# Designing a nanobody against a Vibrio acyl-CoA synthetase

The target is a Vibrio acyl-CoA synthetase, possibly a single domain of it.

Target sequence: MNKLSTIFLTSVLSIVSTQALAHPLERLIEKNTTLYTESTESKESAYEEAMSMLTELKASSSIELKQQLDVYAINLVHKSISLDEGTYITAQEYMNEEGELLYKGVLNVAYQYLQLESNR

Starting nanobody, numbered sequentially rather than by an antibody scheme: QVQLVETGGGLVQPGGSLKLSCAASGSDVDRLIMGWYRQAPGKQRELVATMYTSGSTKSEDSVKGRFTISRDNAKNTVYLQMNSLKPEDTAVYYCNARNPLNRENSYWGQGTQVTVSS

Structure prediction before any mutation:
């Protein structure tokens, strides 16, 4: 079975067992993104809404975070997305076209992931 | 994927009390923003109380001091304690759940009738 001999290599897949090929380097990528709550009638409600969002993000897996934060990443290391320190919440006060004073919670999410650096 | 079942409605005299229950399945109630809404005949559905994932609560002005939302995570159930009931509280009461990160659709129960009458 000369094909298996193969082995080793190639198109592939596999890992270490043998190759002195350069291992992909992993680079830490740090990003921020902003999430907004629905509009609320009070500042207190805006903070509570945003805190509920943050609590759910903290309970989320890497796979879930990719969708929830709309992460665009090239060469993403599988399951490497996590929340970082530096996430914070503010409340944005605004007036709509009808003259109503409203609020939105503003969640600035800090996150990170690993990127494979490959020979391109 | 979340299912909600309300119970506890009924007929009560003015000044009386009722406690509504909302049993949830498909997700944990402490990961959802839970709310009680009501709809009287011919009126729009209105929010009466909110439970945030932190456990903080808000009762709307129309029911403040009389209605209290609470949560039992072990039973995956949310409650509405309704005291000092008035005829204007007569409505179908609905439990609502929403994911803090997904705003497209809420999950609703079937509703339970509360009638406050002499």
């Amino acid at each position: 079975m000369n094909k298996l001999s193969t082995i080793f290599l190639t198109s592939v897949l596999s890992i270490v067992s043998t190759q002195a090929l350069a291992h992909p380097l992993e680079r830490l990528i740090e990003k921020n993104t902003t999430l907004y709550t629905e509009s609320t009638e009070s500042k207190e409600s805006a903070y509570e809404e945003a805190m509920s969002m943050l609590t759910e993000l903290k309970a989320s897996s890497s796979i879930e975070l990719k969708q929830q934060l709309d992460v665009y990443a090239i060469n993403l290391v599988h399951k490497s997305i996590s929340l970082d320190e530096g996430t914070y919440i503010t409340a944005q006060e605004y007036m709509n076209e009808e003259g109503e004073l409203l609020y939105k919670g503003v969640l600035n999410v800090a996150y990170q992931y690993l990127q494979l650096e490959s020979n391109r | 994927q979340v299912q909600l079942v309300e119970t506890g409605g009924g007929l009560v005299q003015p000044g009386g009390s009722l406690k509504l229950s909302c049993a949830a399945s498909g997700s944990d109630v402490d990961r959802l923003i839970m709310g009680w809404y009501r709809q009287a005949p011919g009126k729009q559905r209105e929010l009466v109380a909110t439970m945030y994932t932190s456990g903080s609560t808000k009762s709307e002005d129309s029911v403040k001091g009389r209605f209290t939302i609470s949560r039992d995570n072990a039973k995956n159930t949310v409650y509405l304690q309704m005291n000092s009931l008035k005829p204007e509280d007569t409505a179908v009461y609905y439990c609502n759940a929403r994911n803090p990160l997904n705003r497209e659709n809420s999950y609703w129960g079937q509703g339970t009738q509360v009638t406050v009458s002499s």

All structures and binding outcomes here are computed predictions, not measurements.

## Candidate 1

Problem. How does the starting design, our first template, respond to K58Q/P100V in CDR2 and CDR3?

Solution. Predicted binding is greatly reduced. Q58 keeps the hydrogen bond to target S45, and V100, like the proline, lies against target S52 and M53. Target E56 trades a salt bridge with binder R31 for a hydrogen bond with binder N99. These modest changes do not explain so large a drop.

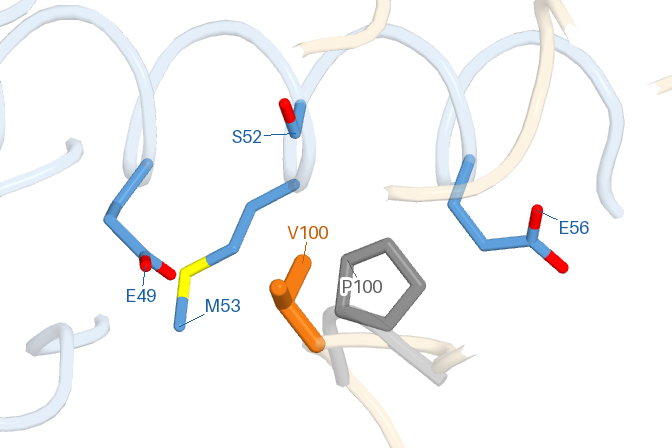
P100V, with the old side chain gray, the new one orange, and target E49, S52, M53 and E56 blue. Each close-up shows one of several predicted models, with close polar atoms joined by dashes; the text follows the consensus of the predictions, so the two can differ.

## Candidate 2

Problem. What if the valine comes with a different CDR2 substitution, as S54R/P100V?

Solution. The pair is predicted to be deleterious. S54 only grazes target E48, whereas R54 forms a salt bridge with it and reaches target M51. Target E56 again switches from binder R31 to N99. A new salt bridge is no guarantee of a better prediction.

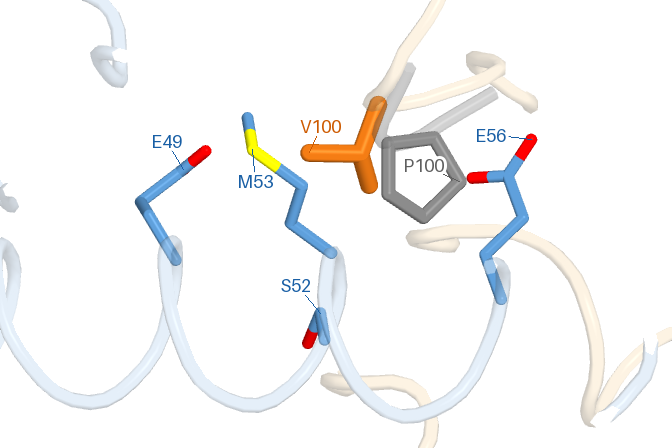
P100V with target E49, S52, M53 and E56.

## Candidate 3

Problem. How do the adjacent CDR3 substitutions N99S/P100V fare?

Solution. Predicted binding is improved, and this becomes the template. N99 has no stable contact, but S99 hydrogen-bonds to target E56, as do the backbones of binder V100 and L101. Binder T53 adds a hydrogen bond to target T55, while R31's salt bridge and K58's hydrogen bond disappear. Valine supplies a backbone NH that proline lacks, and the small serine probably lets the loop settle around the carboxylate.

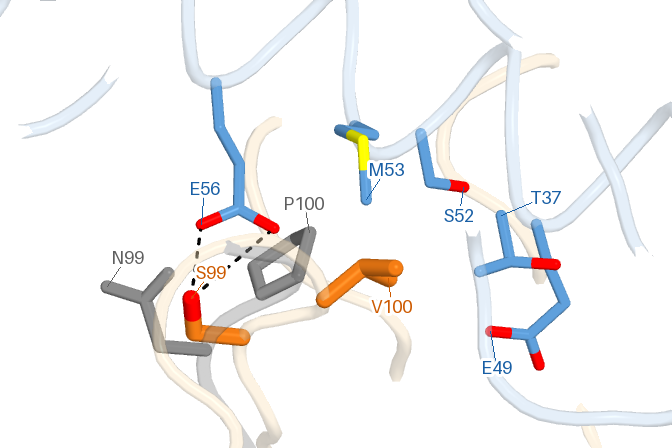
N99S/P100V with target T37, E49, S52, M53 and E56.

## Candidate 4

Problem. What follows from T53L/L101H, in CDR2 and CDR3?

Solution. This is expected to hurt badly. Lacking threonine's hydroxyl, L53 loses the side-chain hydrogen bonds to target S52 and T55. H101 hydrogen-bonds to target E56 but abandons leucine's contacts with target M53 and L57, and binder S99 and V100 lose their bonds to that glutamate. Either substitution could be responsible.

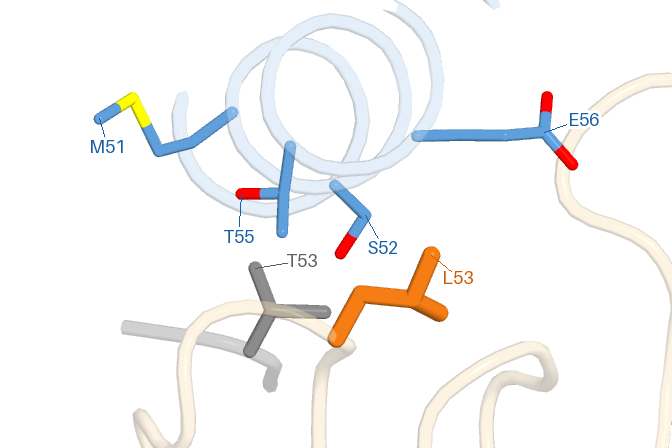
T53L with target M51, S52, T55 and E56.

## Candidate 5

Problem. What is the effect of Y52T/L101W, which shrinks a CDR2 residue and enlarges one in CDR3?

Solution. Predicted binding falls sharply, and no reliable complex emerges. In the template, Y52 rests against target E48 and E49, and L101 against target M53, E56 and L57. Threonine may be too short or tryptophan too bulky.

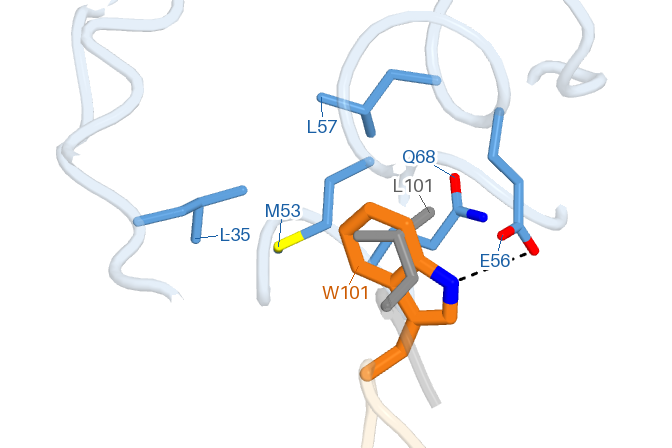
L101W with target L35, M53, E56, L57 and Q68.

## Candidate 6

Problem. What happens when R98L/R103K replaces the CDR3 arginines?

Solution. The change is predicted to be strongly deleterious, leaving the binder's placement uncertain. The template's R98 forms a salt bridge with target E49, while R103 engages target E38 and the Y36 backbone. Lysine keeps its charge and leucine does not, making R98L the likelier cause.

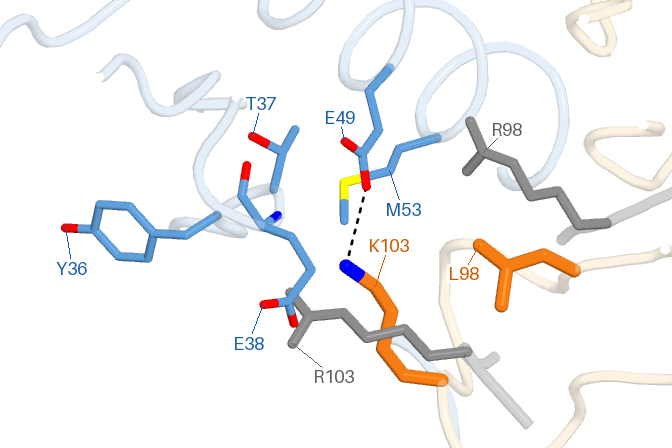
R98L/R103K with target Y36, T37, E38, E49 and M53.

## Candidate 7

Problem. How does I33R/T53Q, in CDR1 and CDR2, compare with the template?

Solution. Predicted binding is much reduced. R33 gives up isoleucine's contact with target S52 and pairs with target E49, while binder R98 moves to target E38. Q53 hydrogen-bonds to target S52 and E56 but no longer to T55. The new arginine seems to compete for an acid that already has a partner.

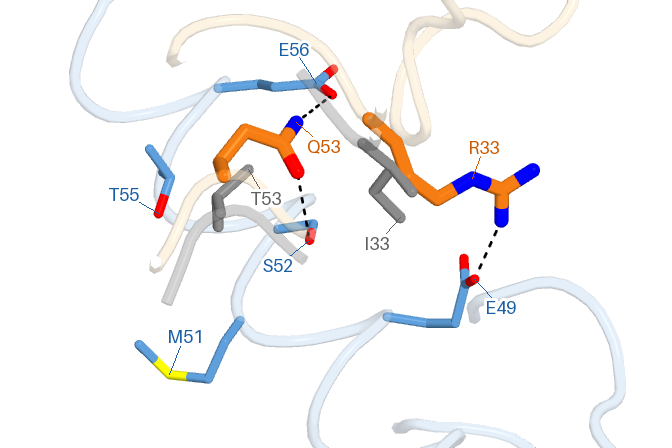
I33R/T53Q with target E49, M51, S52, T55 and E56.

## Candidate 8

Problem. What does D30Q/T53H do in the same loops?

Solution. It is expected to hurt. Binder position 30 goes from brushing target T55 to making no lasting contact. H53 hydrogen-bonds to target S52 and E56, but threonine's bonds to target T55 and through its own backbone are lost. Binder Y52 also leaves target E49, suggesting that the larger ring unsettles CDR2.

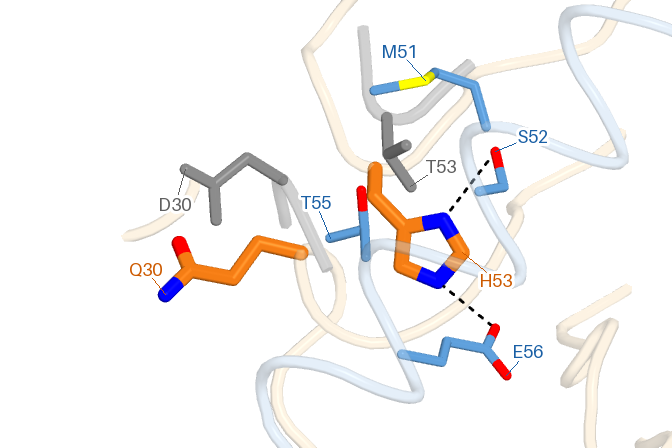
D30Q/T53H with target M51, S52, T55 and E56.

## Candidate 9

Problem. What comes of trimming side chains in CDR2 and CDR3 with S56A/E104G?

Solution. The pair is predicted to be beneficial and becomes the template. A56 stays against target E48 without serine's hydrogen bond, and binder position 104 has no persistent contact before or after. The contacts do not explain the gain, though shedding a negative charge may suit this glutamate-rich surface.

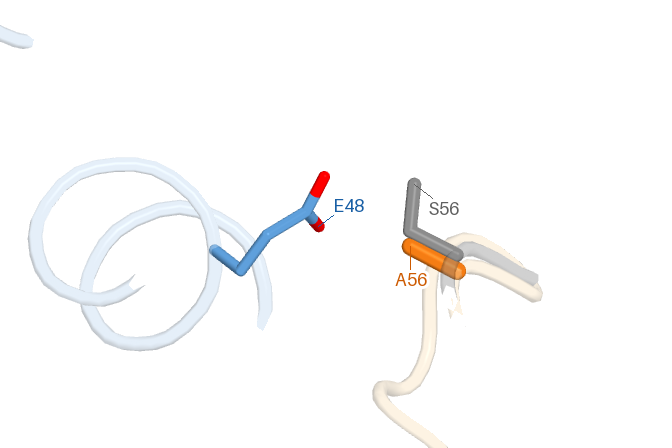
S56A with target E48.

## Candidate 10

Problem. How does the template take I33L/V100G, in CDR1 and CDR3?

Solution. Predicted binding drops steeply. L33 touches target S52 just as isoleucine does. G100 retains the backbone bond to target E56 but loses valine's packing against target T37, E49 and M53, and binder R103 releases the backbone of target Y36 and T37. The backbone NH alone is apparently not enough.

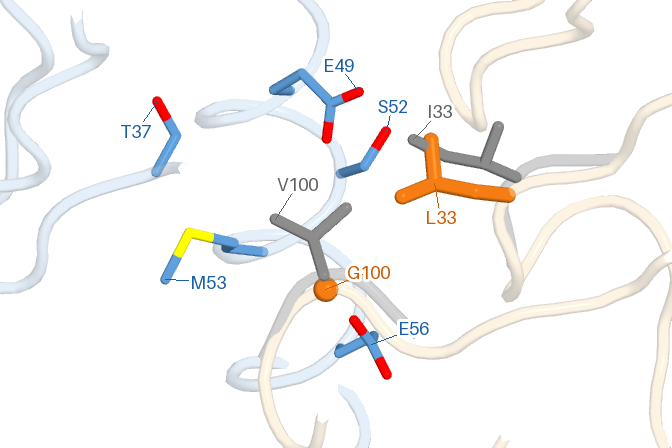
I33L/V100G with target T37, E49, S52, M53 and E56.

## Candidate 11

Problem. What if S99N/V100P restores the original CDR3 pair?

Solution. The reversal is predicted to be deleterious. N99 only skims target E56, and P100, although touching target S52 and M53, cannot donate a backbone hydrogen bond. Binder R31 regains its salt bridge, which appears to be a poor replacement for the CDR3 bonds.

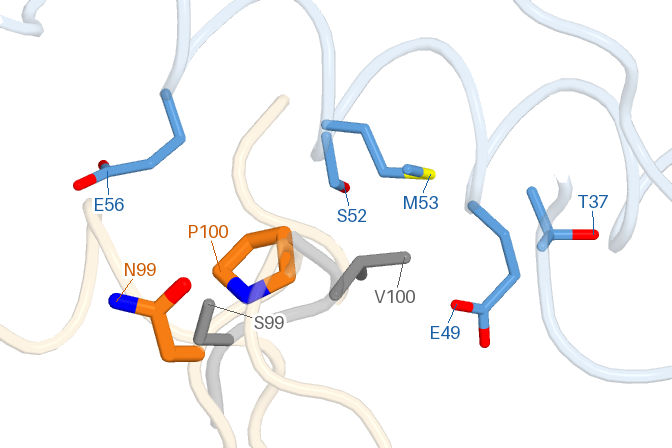
S99N/V100P with target T37, E49, S52, M53 and E56.

## Candidate 12

Problem. What is the result of D30S/I33V, both in CDR1?

Solution. Predicted binding is essentially unchanged, so the template stays. S30, like the aspartate, hardly meets target T55, and the shorter V33 nearly loses touch with target S52. Isoleucine's contact seems to contribute little.

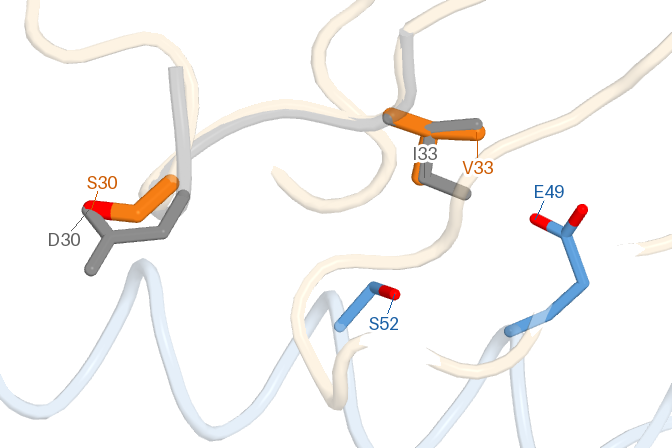
D30S/I33V with target E49 and S52.

## Candidate 13

Problem. How does L32F/Y52K, in CDR1 and CDR2, fare?

Solution. It is expected to hurt severely. F32 loses leucine's contact with target E56, and K52 replaces tyrosine's packing against target E48 and E49 with a salt bridge to the latter. The binder shifts, and its T53 loses the backbone bond to target S52. Charge pairing may be unable to replace the ring's broad surface, though F32 could share the blame.

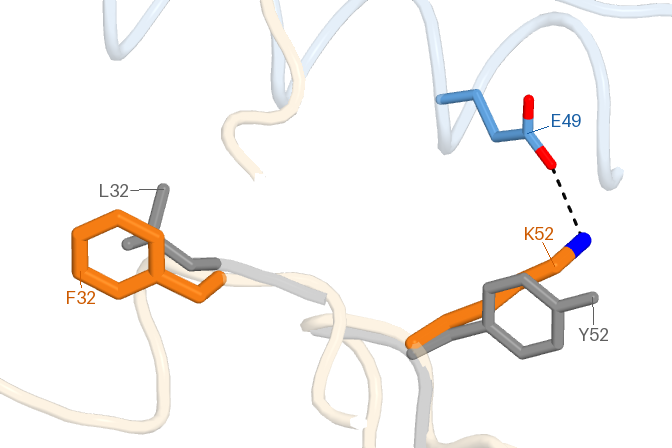
L32F/Y52K with target E49, the old binder overlaid on the new pose.

## Candidate 14

Problem. What do asparagines in CDR1 and CDR3, I33N/R103N, bring?

Solution. They are predicted to be neutral, and are not kept. N33 turns a packing contact into hydrogen bonds with target E49 and S52, while N103 drops arginine's contacts with target Y36, T37 and E38. Either R103 is dispensable or the two effects cancel.

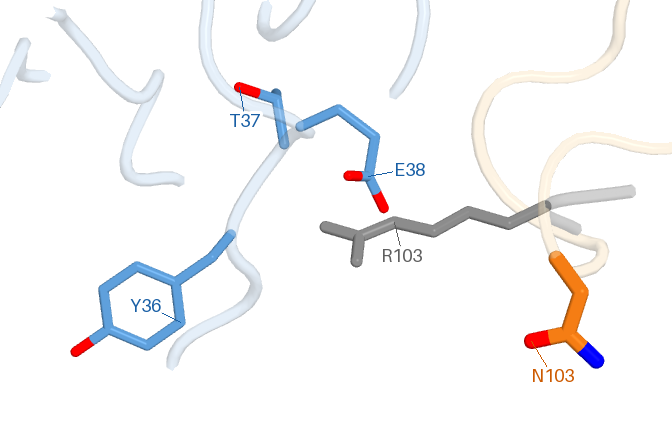
R103N with target Y36, T37 and E38.

## Candidate 15

Problem. And asparagines elsewhere in those loops, L32N/S99N?

Solution. Predicted binding is greatly reduced. N32 loses leucine's packing against target E56, and N99 loses serine's hydrogen bond to it. Binder V100 also slips away from target T37 and E49. Both substitutions loosen the hold on one glutamate, which plausibly accounts for the drop.

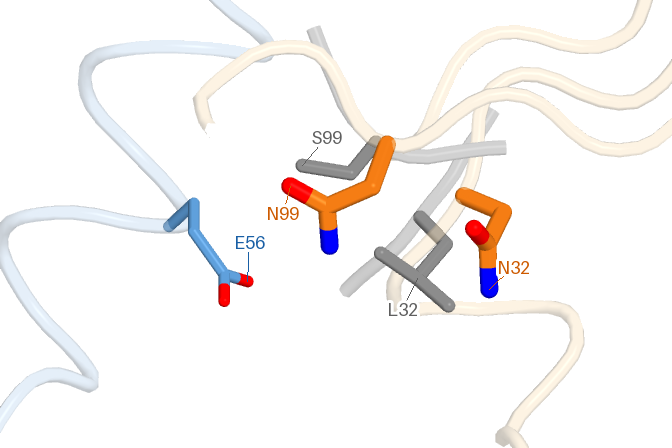
L32N/S99N with target E56.

## Candidate 16

Problem. What does Y52N/S99H, in CDR2 and CDR3, do?

Solution. It is predicted to be highly deleterious, with no dependable binding geometry. The pair removes both the ring lying against target E48 and E49 and the hydroxyl bonded to target E56. Their separate costs cannot be told apart.

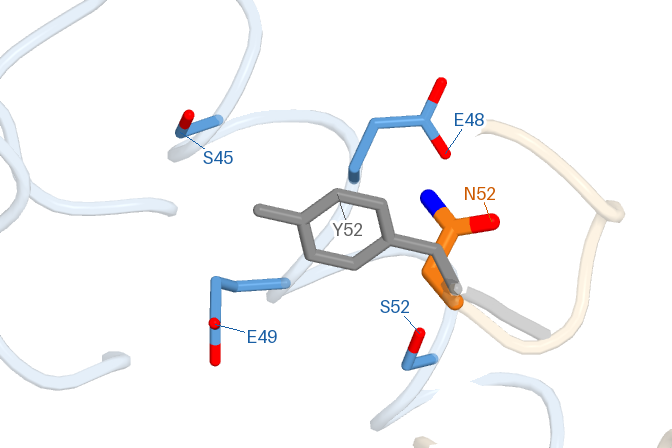
Y52N with target S45, E48, E49 and S52, the variant overlaid on the template's pose.

## Candidate 17

Problem. What follows when L32Q/L101H replaces leucines in CDR1 and CDR3?

Solution. Predicted binding is reduced. Q32 preserves the contact with target E56. H101 hydrogen-bonds to the backbone of target Q67 and still touches target Q68, but leaves target M53, E56 and L57. As in candidate 4, histidine seems poorly suited to that largely hydrophobic patch.

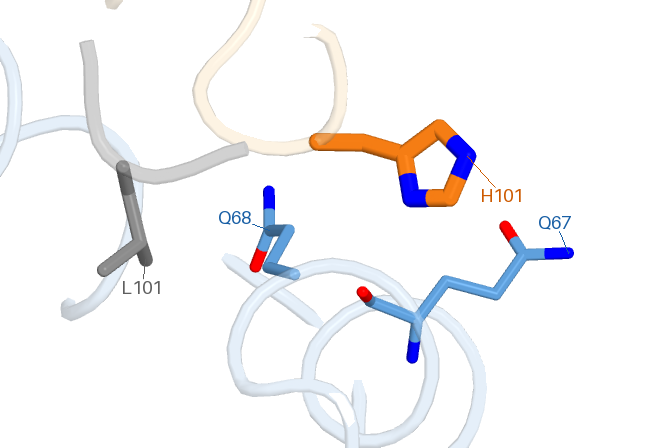
L101H with target Q67 and Q68, the old binder overlaid on the new pose.

## Candidate 18

Problem. What if R98H/S99R moves an arginine one place along CDR3?

Solution. The move is expected to hurt greatly. H98 loses the salt bridge to target E49, and R99 merely leans on target E56 where serine forms a hydrogen bond. Placement of the charge appears to matter more than its presence.

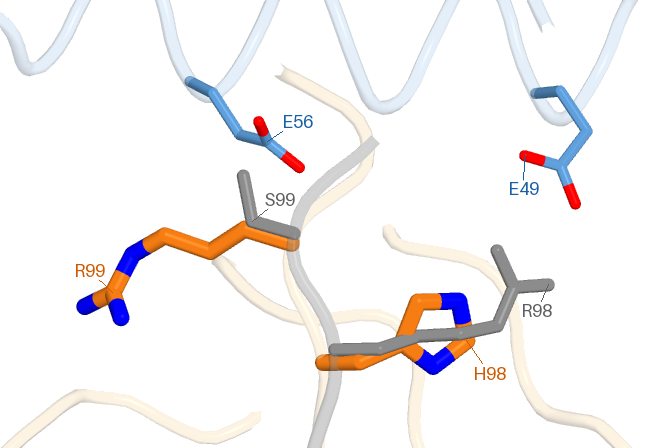
R98H/S99R with target E49 and E56.

## Candidate 19

Problem. How does D28I/I33V, in CDR1, compare with the template?

Solution. It is expected to help, and becomes the template. Binder position 28 makes no stable contact as either residue, and V33 retreats from target S52, so contacts do not explain the gain. I33V was part of the neutral candidate 12, which points tentatively to D28I, perhaps through loop shape or reduced negative charge.

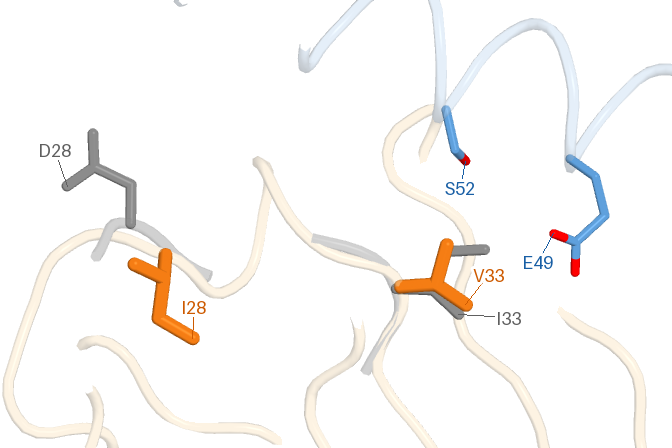
D28I/I33V with target E49 and S52.

## The resulting design

Candidate 19 is the best overall, carrying D28I/I33V/S56A/N99S/P100V/E104G. Its predicted binding is much improved over the start, and its interface is modelled with confidence.

Final sequence: QVQLVETGGGLVQPGGSLKLSCAASGSIVDRLVMGWYRQAPGKQRELVATMYTSGATKSEDSVKGRFTISRDNAKNTVYLQMNSLKPEDTAVYYCNARSVLNRGNSYWGQGTQVTVSS

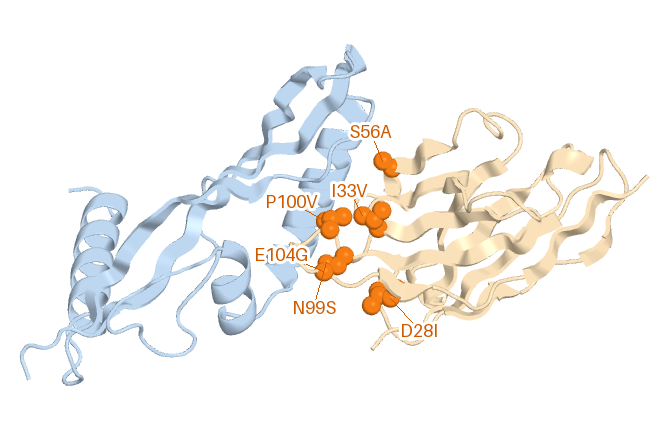
The final complex, with the target pale blue, the binder pale orange, and side chains differing from the start as orange spheres.

## What this target wants

The predictions favor a binder that covers the acidic helix from target E48 to L57. Substitutions always came in pairs, so individual preferences are inferences.

In CDR3, they favor arginine at 98 for target E49, a small hydroxyl at 99 for target E56, and valine at 100, offering a backbone NH to target E56 and a side chain to target M53. Leucine at 101 supplies hydrophobic contact with target L57.

In CDR2, they favor tyrosine at 52 against target E48 and E49, and threonine at 53 bonding to target S52 and T55. Alanine suffices at 56. In CDR1, leucine at 32 flanks target E56, while 33 tolerates valine or asparagine. Removing acids at binder 28 and 104 accompanies predicted gains, though doing so at 30 does not.

The predictions argue against proline or glycine at binder 100, larger residues at 53 or 99, histidine or tryptophan at 101, and replacing Y52 or R98. Extra positive residues aimed at the target's glutamates also fare poorly: every candidate introducing one at 33, 52, 54 or 99 has reduced predicted binding.